The site on bacterial large ribosomal subunit protein uL29 poses a mixed chemical problem. Its helices present aromatic and aliphatic side chains, which favor burial, beside lysines and arginines, which need water or polar partners. An antibody Fv has to accommodate both at once.

Target sequence: MKARELQELRQGSSPQDLQEKVQDLKSELFNLRFQLATGQLENPMRIREVKKSIAQIKTILREKELRAFEQ

Starting Fv: VH: EVQLVESGGGLVQPGGSLRLSCAASGFTFNNYAIHWVRQAPGKGLEWVASIYSNIGLTYYADSVKGRFTISADTSKNTAYLQMNSLRAEDTAVYYCAREDIYAVSLYLDYWGQGTLVTVSS VL: DIQMTQSPSSLSASVGDRVTITCRASQSIDDDEAWYQQKPGKAPKLLIYSATTLQSGVPSRFSGSRSGTDFTLTISSLQPEDFATYYCQQAPGLLIWTFGQGTKVEIK

Here is the predicted structure of the unmutated complex.
């Protein structure tokens, strides 16, 4: 996920919205792995991209949780 | 509580057949893939086969392709390993283990106790 | 084929020692790497997944790290119950699940 998109998520998305996006990306990841296993995946790099996006969103979720505890 | 219980191991002659069972409980069966992993006496772990029951896909190690068949009965929460044309090198403890198919990385979070298969004349 | 080369094959250590075990992947596998502990006569038990994430219920003295294609399991202060065999594992792309050959940790 690009830096601009991540900044928009940090500033404009609730923890619930971010959790939903993580679940959507996990579903996409399963479908990509299925496509890889059946020889249908044209871009194997998409799997790495989705995993990176999930990790980035989880980091944002943790940042928001830490700020909530500081308040 | 999550459980995986293997059964069906025993002594068999070369060329013979056995069917192993992996009875699962304590989780939603279709959210997990079932894997068979074997360990020859005094040796390391070797992945054998996997089944993704939700989409009906199966995968096998080269060492067992054409001889072993993994299957599942989702109504019984049970996976099976049909082992045909058994060889002495198939002698091992056979474990079943599960993989969360929606996890970000690939790992086996629960393992059964194993069942011993001995292939000997 | 992606291979995992695990080292050492065995080691001797005392209670309280810091222990490190290394797995090297023959290709880049991202963080799709896990560590398992196996005691004699028992099934393997998951310790670490995603290269660095501690499984629930695993003591905090266990940790995993990654540098490129090198993955390390560390036990910060070895306990009597930690004498076991440890395996690394990878499974890139669903098709092949591969274990390292194992590292036996023995009492010195």
């Amino acid at each position: 996920m690009k830096a601009r998109e991540l900044q928009e998520l940090r500033q404009g998305s609730s923890p619930q919205d971010l959790q939903e996006k993580v679940q959507d990306l996990k579903s996409e990841l399963f479908n990509l792995r299925f496509q890889l296993a059946t020889g249908q995946l044209e871009n194997p790099m998409r799997i790495r991209e989705v995993k990176k996006s999930i990790a980035q969103i989880k980091t944002i979720l943790r940042e928001k949780e830490l700020r909530a505890f500081e308040q | 509580e999550v459980q995986l219980v293997e059964s069906g191991g025993g002594l068999v002659q070369p060329g013979g057949s056995l069917r192993l069972s992996c009875a699962a409980s304590g989780f939603t069966f279709n959210n997990y893939a079932i894997h068979w992993v074997r360990q020859a006496p005094g040796k390391g772990l070797e992945w054998v086969a996997s089944i993704y029951s939700n989409i009906g896909l199966t995968y096998y190690a080269d060492s067992v392709k054409g001889r072993f068949t993994i299957s599942a009965d989702t109504s019984k929460n049970t996976a099976y390993l049909q082992m045909n044309s058994l060889r002495a090198e198939d002698t091992a403890v056979y474990y079943c283990a599960r993989e969360d198919i929606y996890a970000v990385s690939l790992y086996l979070d629960y393992w059964g106790q194993g069942t011993l298969v001995t292939v000997s004349s | 084929d992606i291979q995992m080369t695990q080292s050492p094959s065995s080691l001797s250590a005392s209670v309280g020692d810091r222990v490190t075990i290394t797995c090297r992947a023959s290709q880049s596998i991202d963080d799709d790497e896990a560590w398992y502990q196996q005691k004699p006569g028992k099934a393997p038990k998951l310790l670490i997944y995603s290269a660095t994430t501690l499984q629930s219920g695993v003591p905090s003295r266990f940790s995993g790290s990654r540098s490129g294609t090198d993955f390390t399991l560390t036990i910060s202060s070895l306990q009597p119950e930690d004498f076991a065999t440890y395996y690394c594992q990878q499974a890139p792309g669903l098709l092949i699940w591969t274990f390292g050959q194992g590292t036996k940790v023995e009492i010195k």

Binder residues are marked HC (heavy chain) or LC (light chain) and numbered sequentially along each chain; unmarked residues belong to the target. The structures here are modeled, and every effect on binding is a prediction, not a measurement.

At the start, HC CDR2 lies against F30, F34 and A37. HC CDR3 touches F30, hydrogen bonds to R33 through its backbone, and sets HC V104 against K51 and I54. LC D30, D31 and D32 pair with K51, while LC L94 and L95 meet R33 and A37, respectively. Each mutant is built on and compared with the reference, the best design so far.

## Mutant 1

Problem: What happens when HC N54Y + HC V104Y puts tyrosines into CDR2 and CDR3?

Solution: The mutant ranks worse. In the reference, HC N54 rests on F30, while HC V104 packs against K51 and I54 and hydrogen bonds to R33 through its backbone. The mutant has no reliable pose, so crowding by either ring is only a guess.

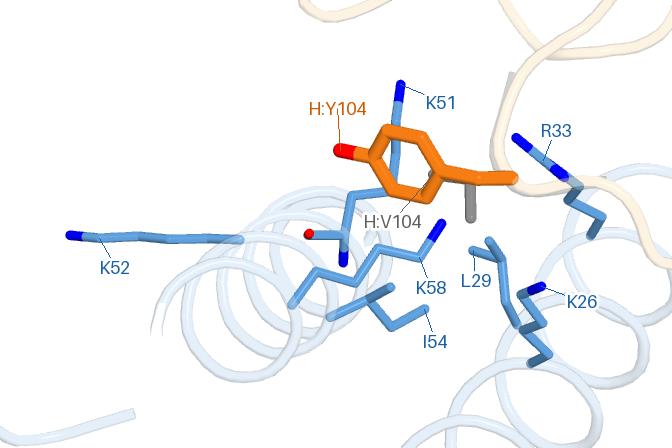
HC V104Y overlaid on the reference pose near R33, K51 and I54, with the old side chain gray, the new one orange and target residues blue. Each close-up shows one of several predicted models, with close polar atoms joined by dashes; a bond that most other predictions lack is treated as absent in the text.

## Mutant 2

Problem: Does it matter if HC I101V shortens a CDR3 side chain by one carbon?

Solution: Predicted affinity is essentially unchanged. Valine packs on F30 as isoleucine does, suggesting that either branched hydrophobic residue suffices. The reference keeps isoleucine.

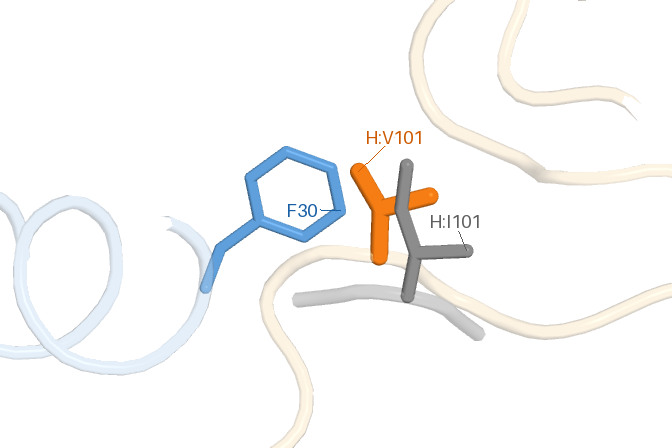
HC I101V beside F30.

## Mutant 3

Problem: How does LC D30N + LC L94V fare, removing a CDR1 charge and shortening a CDR3 leucine?

Solution: It ranks about the same and is not kept. LC N30 gives up the salt bridge to K51 and only grazes R48, while LC V94 retains R33 and adds F34. HC Y52 gains contact with F30, and HC Y59 leaves A37. Gains and losses may cancel.

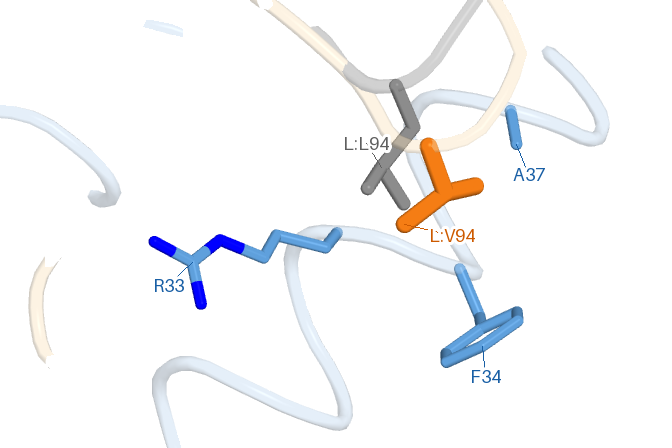
LC L94V with R33, F34 and A37.

## Mutant 4

Problem: What follows when HC E99N replaces an acid at the base of CDR3 with a neutral amide?

Solution: Predicted affinity increases, making this the new reference. Neither residue touches the target consistently, so contacts do not explain the gain. An indirect effect on the loop's shape is possible.

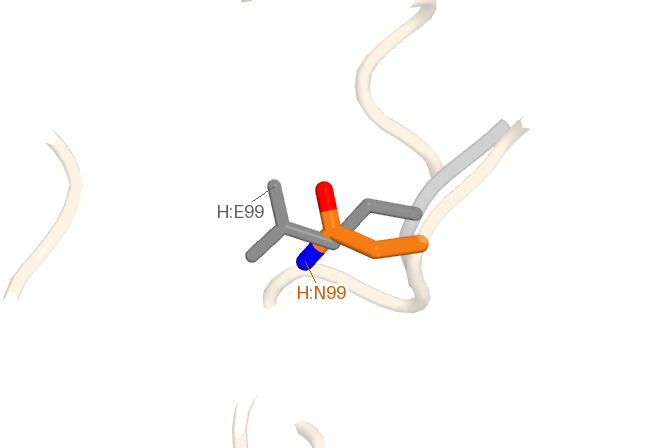
HC E99N, with no target residue near enough to show.

## Mutant 5

Problem: What comes of HC A103G + LC L94F, which removes a methyl group from one CDR3 and adds a ring to the other?

Solution: Predicted affinity holds level, and the reference stands. HC G103 preserves the backbone hydrogen bond to R33. LC F94 extends the leucine's packing from R33 to F30 and F34, yet the wider contact brings the pair no net advantage.

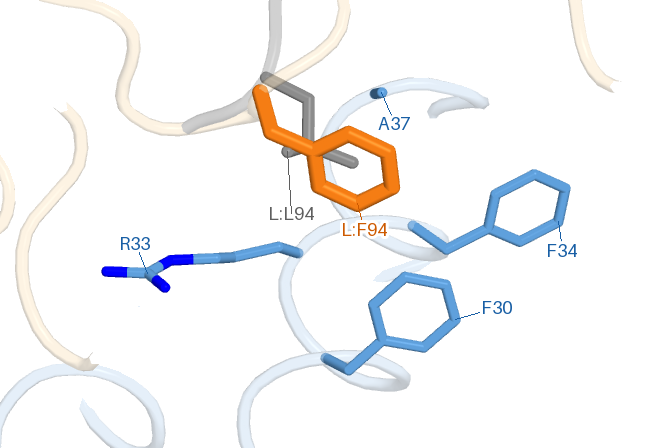
LC L94F with F30, R33, F34 and A37.

## Mutant 6

Problem: How does the design respond to HC N54Y + HC Y102A, adding a tyrosine to CDR2 and taking one from CDR3?

Solution: Predicted affinity is lower. HC Y102 packs on F30, whereas alanine merely brushes K26. HC Y54 loses even the asparagine's faint contact with F30. Uncovering that phenylalanine is a plausible cost, though the mutations cannot be judged separately.

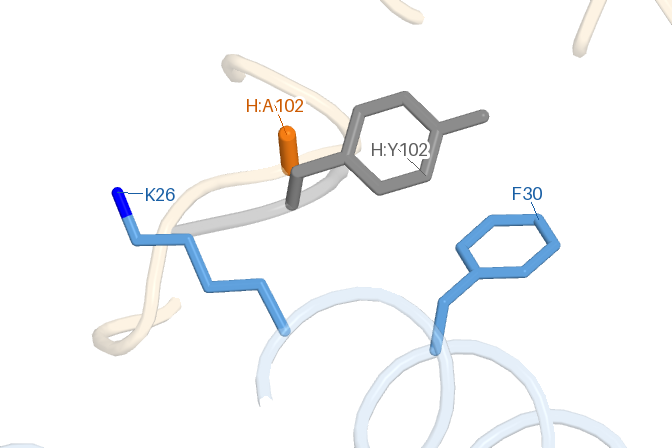
HC Y102A with K26 and F30.

## Mutant 7

Problem: What is the effect of HC L57A + LC L95M, a smaller residue in HC CDR2 and an unbranched one in LC CDR3?

Solution: The pair ranks better and becomes the reference. HC A57 retains little of the leucine's contact with F34, LC M95 still packs on A37, and HC Y59 loses a hydrogen bond to the A37 backbone. These contacts offer no clear reason for the gain, though flexible methionine may settle more easily against the helix.

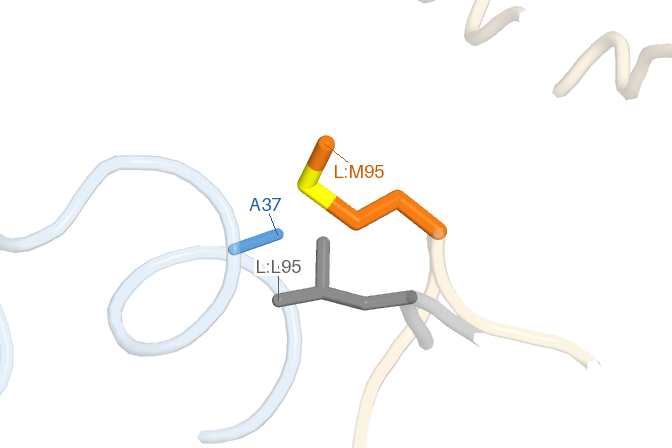
LC L95M beside A37.

## Mutant 8

Problem: What if HC N54L + HC V104Q makes a CDR2 position nonpolar and a CDR3 position polar?

Solution: Predicted affinity decreases. HC L54 touches F30 as lightly as asparagine does. HC Q104 keeps the backbone bond to R33 and the packing on I54, but trades packing on K51 for a hydrogen bond to K58. LC D31 gains a salt bridge to K51, and LC D32 loses one to R33. The new polar contacts apparently fail to repay the losses.

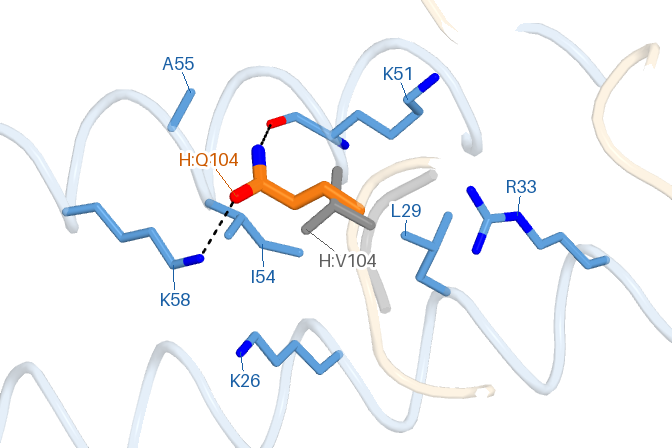
HC V104Q with R33, K51, I54 and K58.

## Mutant 9

Problem: Where does HC V104R + HC S105P, with arginine and proline side by side in CDR3, rank?

Solution: It ranks far worse. In the reference, HC V104 contacts R33, K51 and I54, and HC S105 skims R33; the mutant cannot be placed with confidence. Arginine may be repelled by this basic patch, and proline may distort the backbone that meets R33.

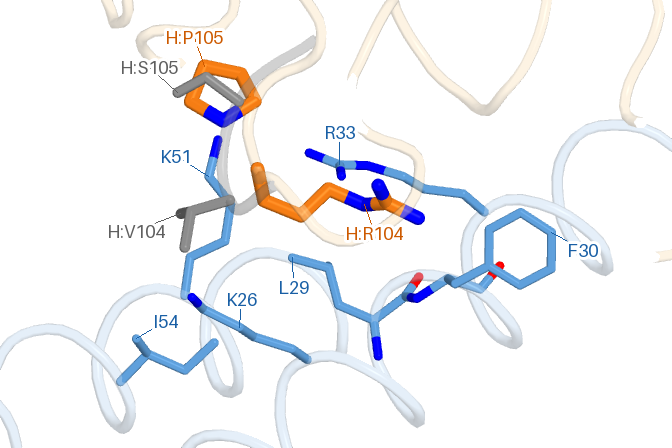
HC V104R + HC S105P overlaid on the reference pose near R33, K51 and I54.

## Mutant 10

Problem: How do the conservative changes LC D32E + LC W97F, in CDR1 and CDR3, play out?

Solution: Predicted affinity is higher, and both are carried forward. LC E32 bridges R33 and K51 as aspartate does, and neither aromatic residue at LC 97 makes steady target contact. LC D30 switches from K51 to R48, while HC N54 and LC M95 now pack on F30. Either the longer acid or the smaller ring may let the loops sit more closely.

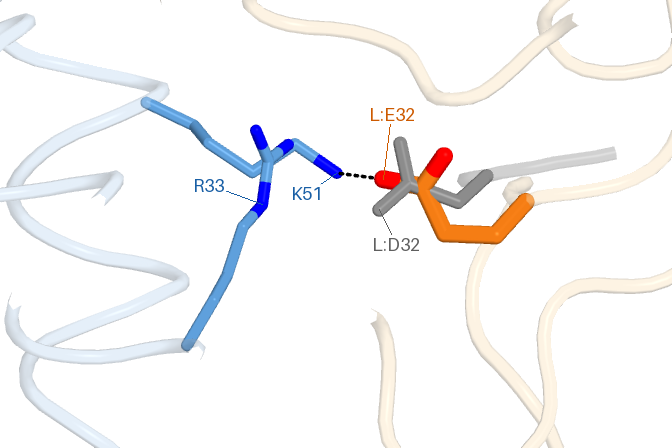
LC D32E with R33 and K51.

## Mutant 11

Problem: What does HC Y102Q + LC M95W do, taking a ring from one CDR3 and giving one to the other?

Solution: Predicted affinity decreases sharply. HC Y102 covers K26, S27 and F30, but glutamine reaches only K26. LC M95 spans F30, R33, F34 and A37, but tryptophan keeps only F34. Although LC D30 regains K51, both mutated positions leave F30, which likely contributes to the drop.

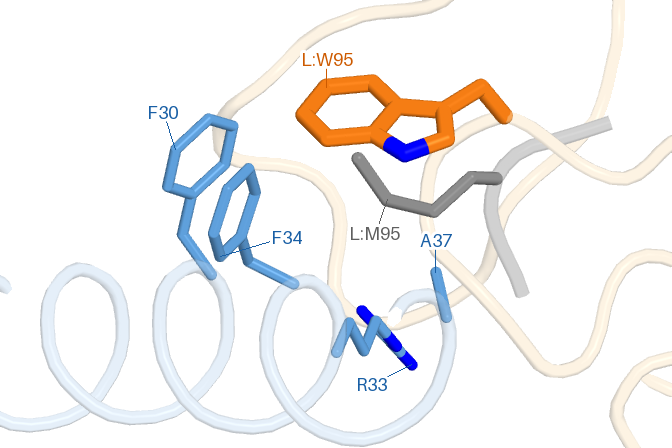
LC M95W with F30, R33, F34 and A37.

## Mutant 12

Problem: What results from HC Y59W + LC D30N, a larger ring in HC CDR2 and one less acid in LC CDR1?

Solution: This mutant ranks worse. HC W59 packs on F34, where tyrosine only grazes F34 and A37. LC N30 loses the salt bridge to R48 and finds no steady partner. The lost charge may matter, but mutant 3 tolerates the same mutation in another setting, so tryptophan could also be responsible.

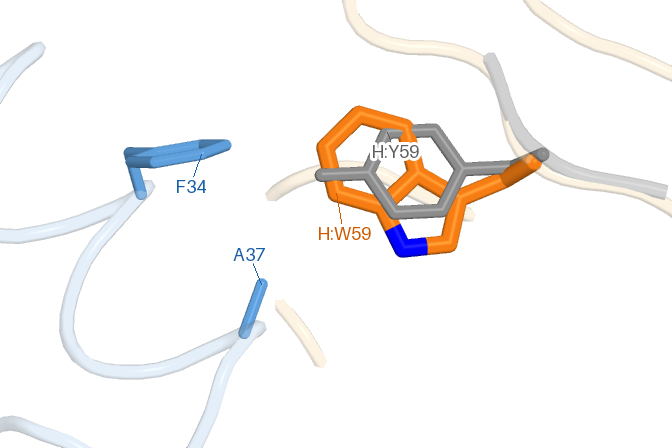
HC Y59W with F34 and A37.

## Mutant 13

Problem: What happens when HC A57L + LC E32D + LC M95L restores three starting residues?

Solution: Predicted affinity is much lower. HC L57 packs on F34 again, but LC D32 holds K51 without R33, and LC L95 has none of methionine's steady contacts. HC Y52 and HC N54 also slip off F30. The result supports the reference's residues as a group, without singling one out.

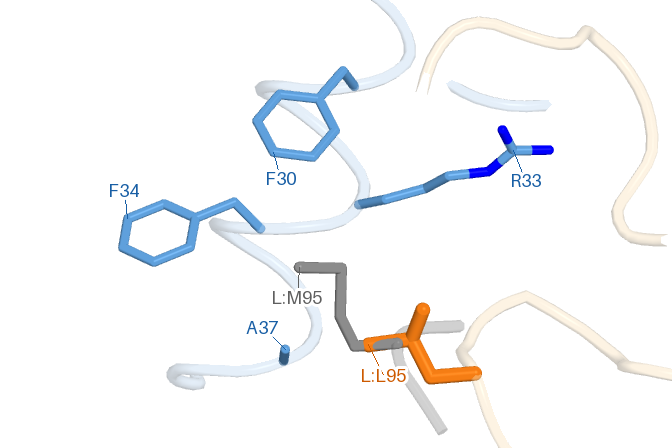
LC M95L with F30, R33, F34 and A37.

## Mutant 14

Problem: How does HC Y102R + LC D30Q compare, adding a positive charge to HC CDR3 and removing a negative one from LC CDR1?

Solution: It ranks much worse. HC R102 abandons S27 and F30 and only brushes Q23 and K26. LC Q30 touches R48 without a salt bridge. HC V104 loses K51, while LC L94 picks up I47. Lost aromatic packing and a more positive binder facing a basic site are both plausible causes.

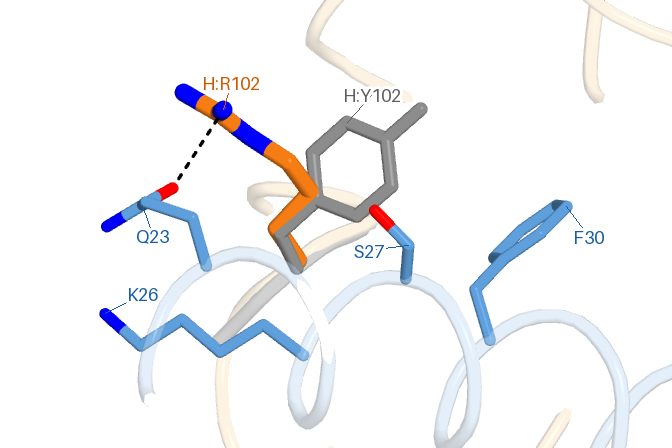
HC Y102R with Q23, K26, S27 and F30.

## Mutant 15

Problem: What does the CDR3 mutation HC V104Y do on its own?

Solution: Predicted affinity decreases. Tyrosine preserves the backbone bond to R33 and the packing on K51 and I54, and LC D30 adds a salt bridge to K51, so the contacts do not account for the loss. Since glutamine and arginine here also appear in worse mutants, compact valine probably fits this spot best.

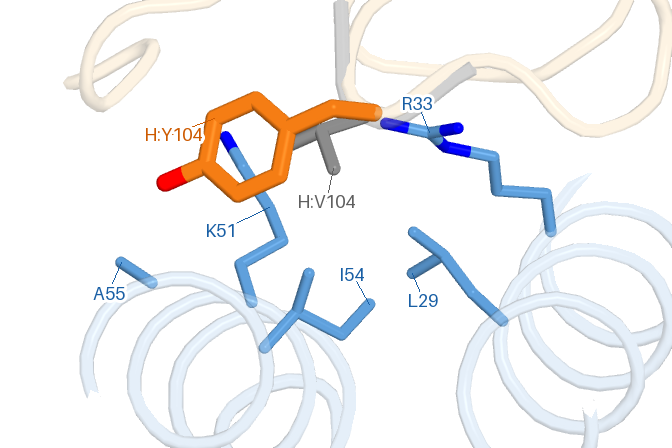
HC V104Y with L29, R33, K51, I54 and A55.

## Mutant 16

Problem: What is the result of HC N54I + LC P92G + LC L94P, making a position in HC CDR2 nonpolar and moving a proline along LC CDR3?

Solution: The mutant ranks better and is the new reference. HC I54 packs on F30 as asparagine does, but with a nonpolar surface suited to the ring. LC P94 keeps the leucine's contacts with R33 and L36 and adds A37. LC 92 has no steady target contact before or after, though glycine may help the loop accommodate the new proline. Credit belongs to the set.

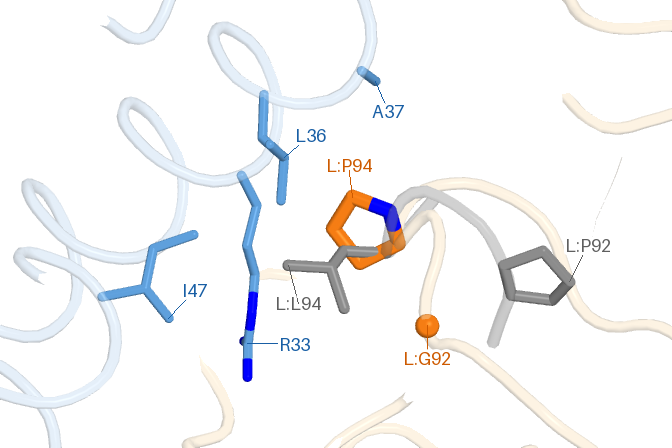
LC L94P + LC P92G with R33, L36, A37 and I47.

## Mutant 17

Problem: Taken alone, does the CDR3 mutation HC A103G make a difference?

Solution: Predicted affinity stays about the same, and alanine remains. The hydrogen bond to R33 comes from the backbone and survives, suggesting that the methyl group contributes little.

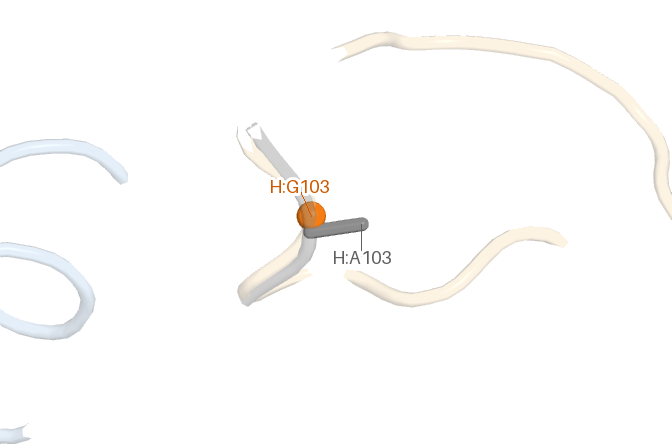
HC A103G, with no target residue near enough to show.

## What the target wants

The best design is mutant 16, which ranks far better than the start and has a confidently modeled interface. It carries HC N54I + HC L57A + HC E99N and LC D32E + LC P92G + LC L94P + LC L95M + LC W97F.

Final Fv: VH: EVQLVESGGGLVQPGGSLRLSCAASGFTFNNYAIHWVRQAPGKGLEWVASIYSIIGATYYADSVKGRFTISADTSKNTAYLQMNSLRAEDTAVYYCARNDIYAVSLYLDYWGQGTLVTVSS VL: DIQMTQSPSSLSASVGDRVTITCRASQSIDDEEAWYQQKPGKAPKLLIYSATTLQSGVPSRFSGSRSGTDFTLTISSLQPEDFATYYCQQAGGPMIFTFGQGTKVEIK

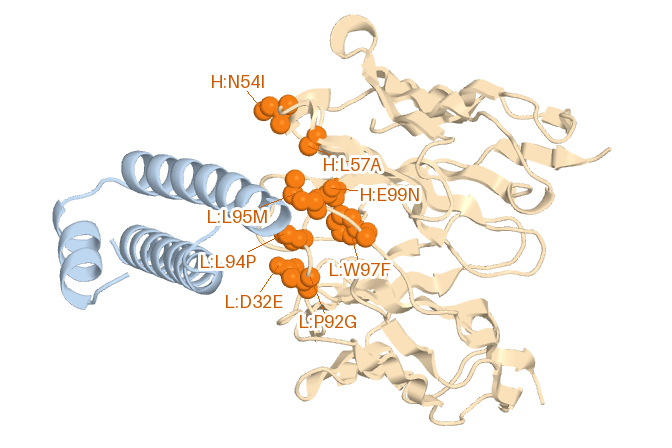
The final complex, with the target pale blue, the binder pale orange and side chains that differ from the start as orange spheres.

The predictions favor hydrophobic cover for F30 and F34. HC Y52, I54, I55, I101 and Y102 surround F30, with valine also acceptable at HC 101. Flexible LC M95 spans R33, F34 and A37, beside LC P94 on R33, L36 and A37.

At the basic patch, they favor acids in LC CDR1: LC D30 for R48, LC D31 for K51, and LC E32 for R33 and K51. R33 also takes hydrogen bonds from the backbone of HC A103 and V104, and packing from HC L106. HC 103 can be alanine or glycine, while HC 104 is best kept compact and nonpolar against K51 and I54. Away from the target, asparagine is preferred to glutamate at HC 99.

The predictions disfavor tyrosine at HC 104. With less certainty, because these changes come only in combinations, they also disfavor replacing HC Y102, adding arginine to HC CDR3, and placing tyrosine at HC 54 or tryptophan at LC 95. A larger side chain or an extra contact does not by itself mean higher predicted affinity.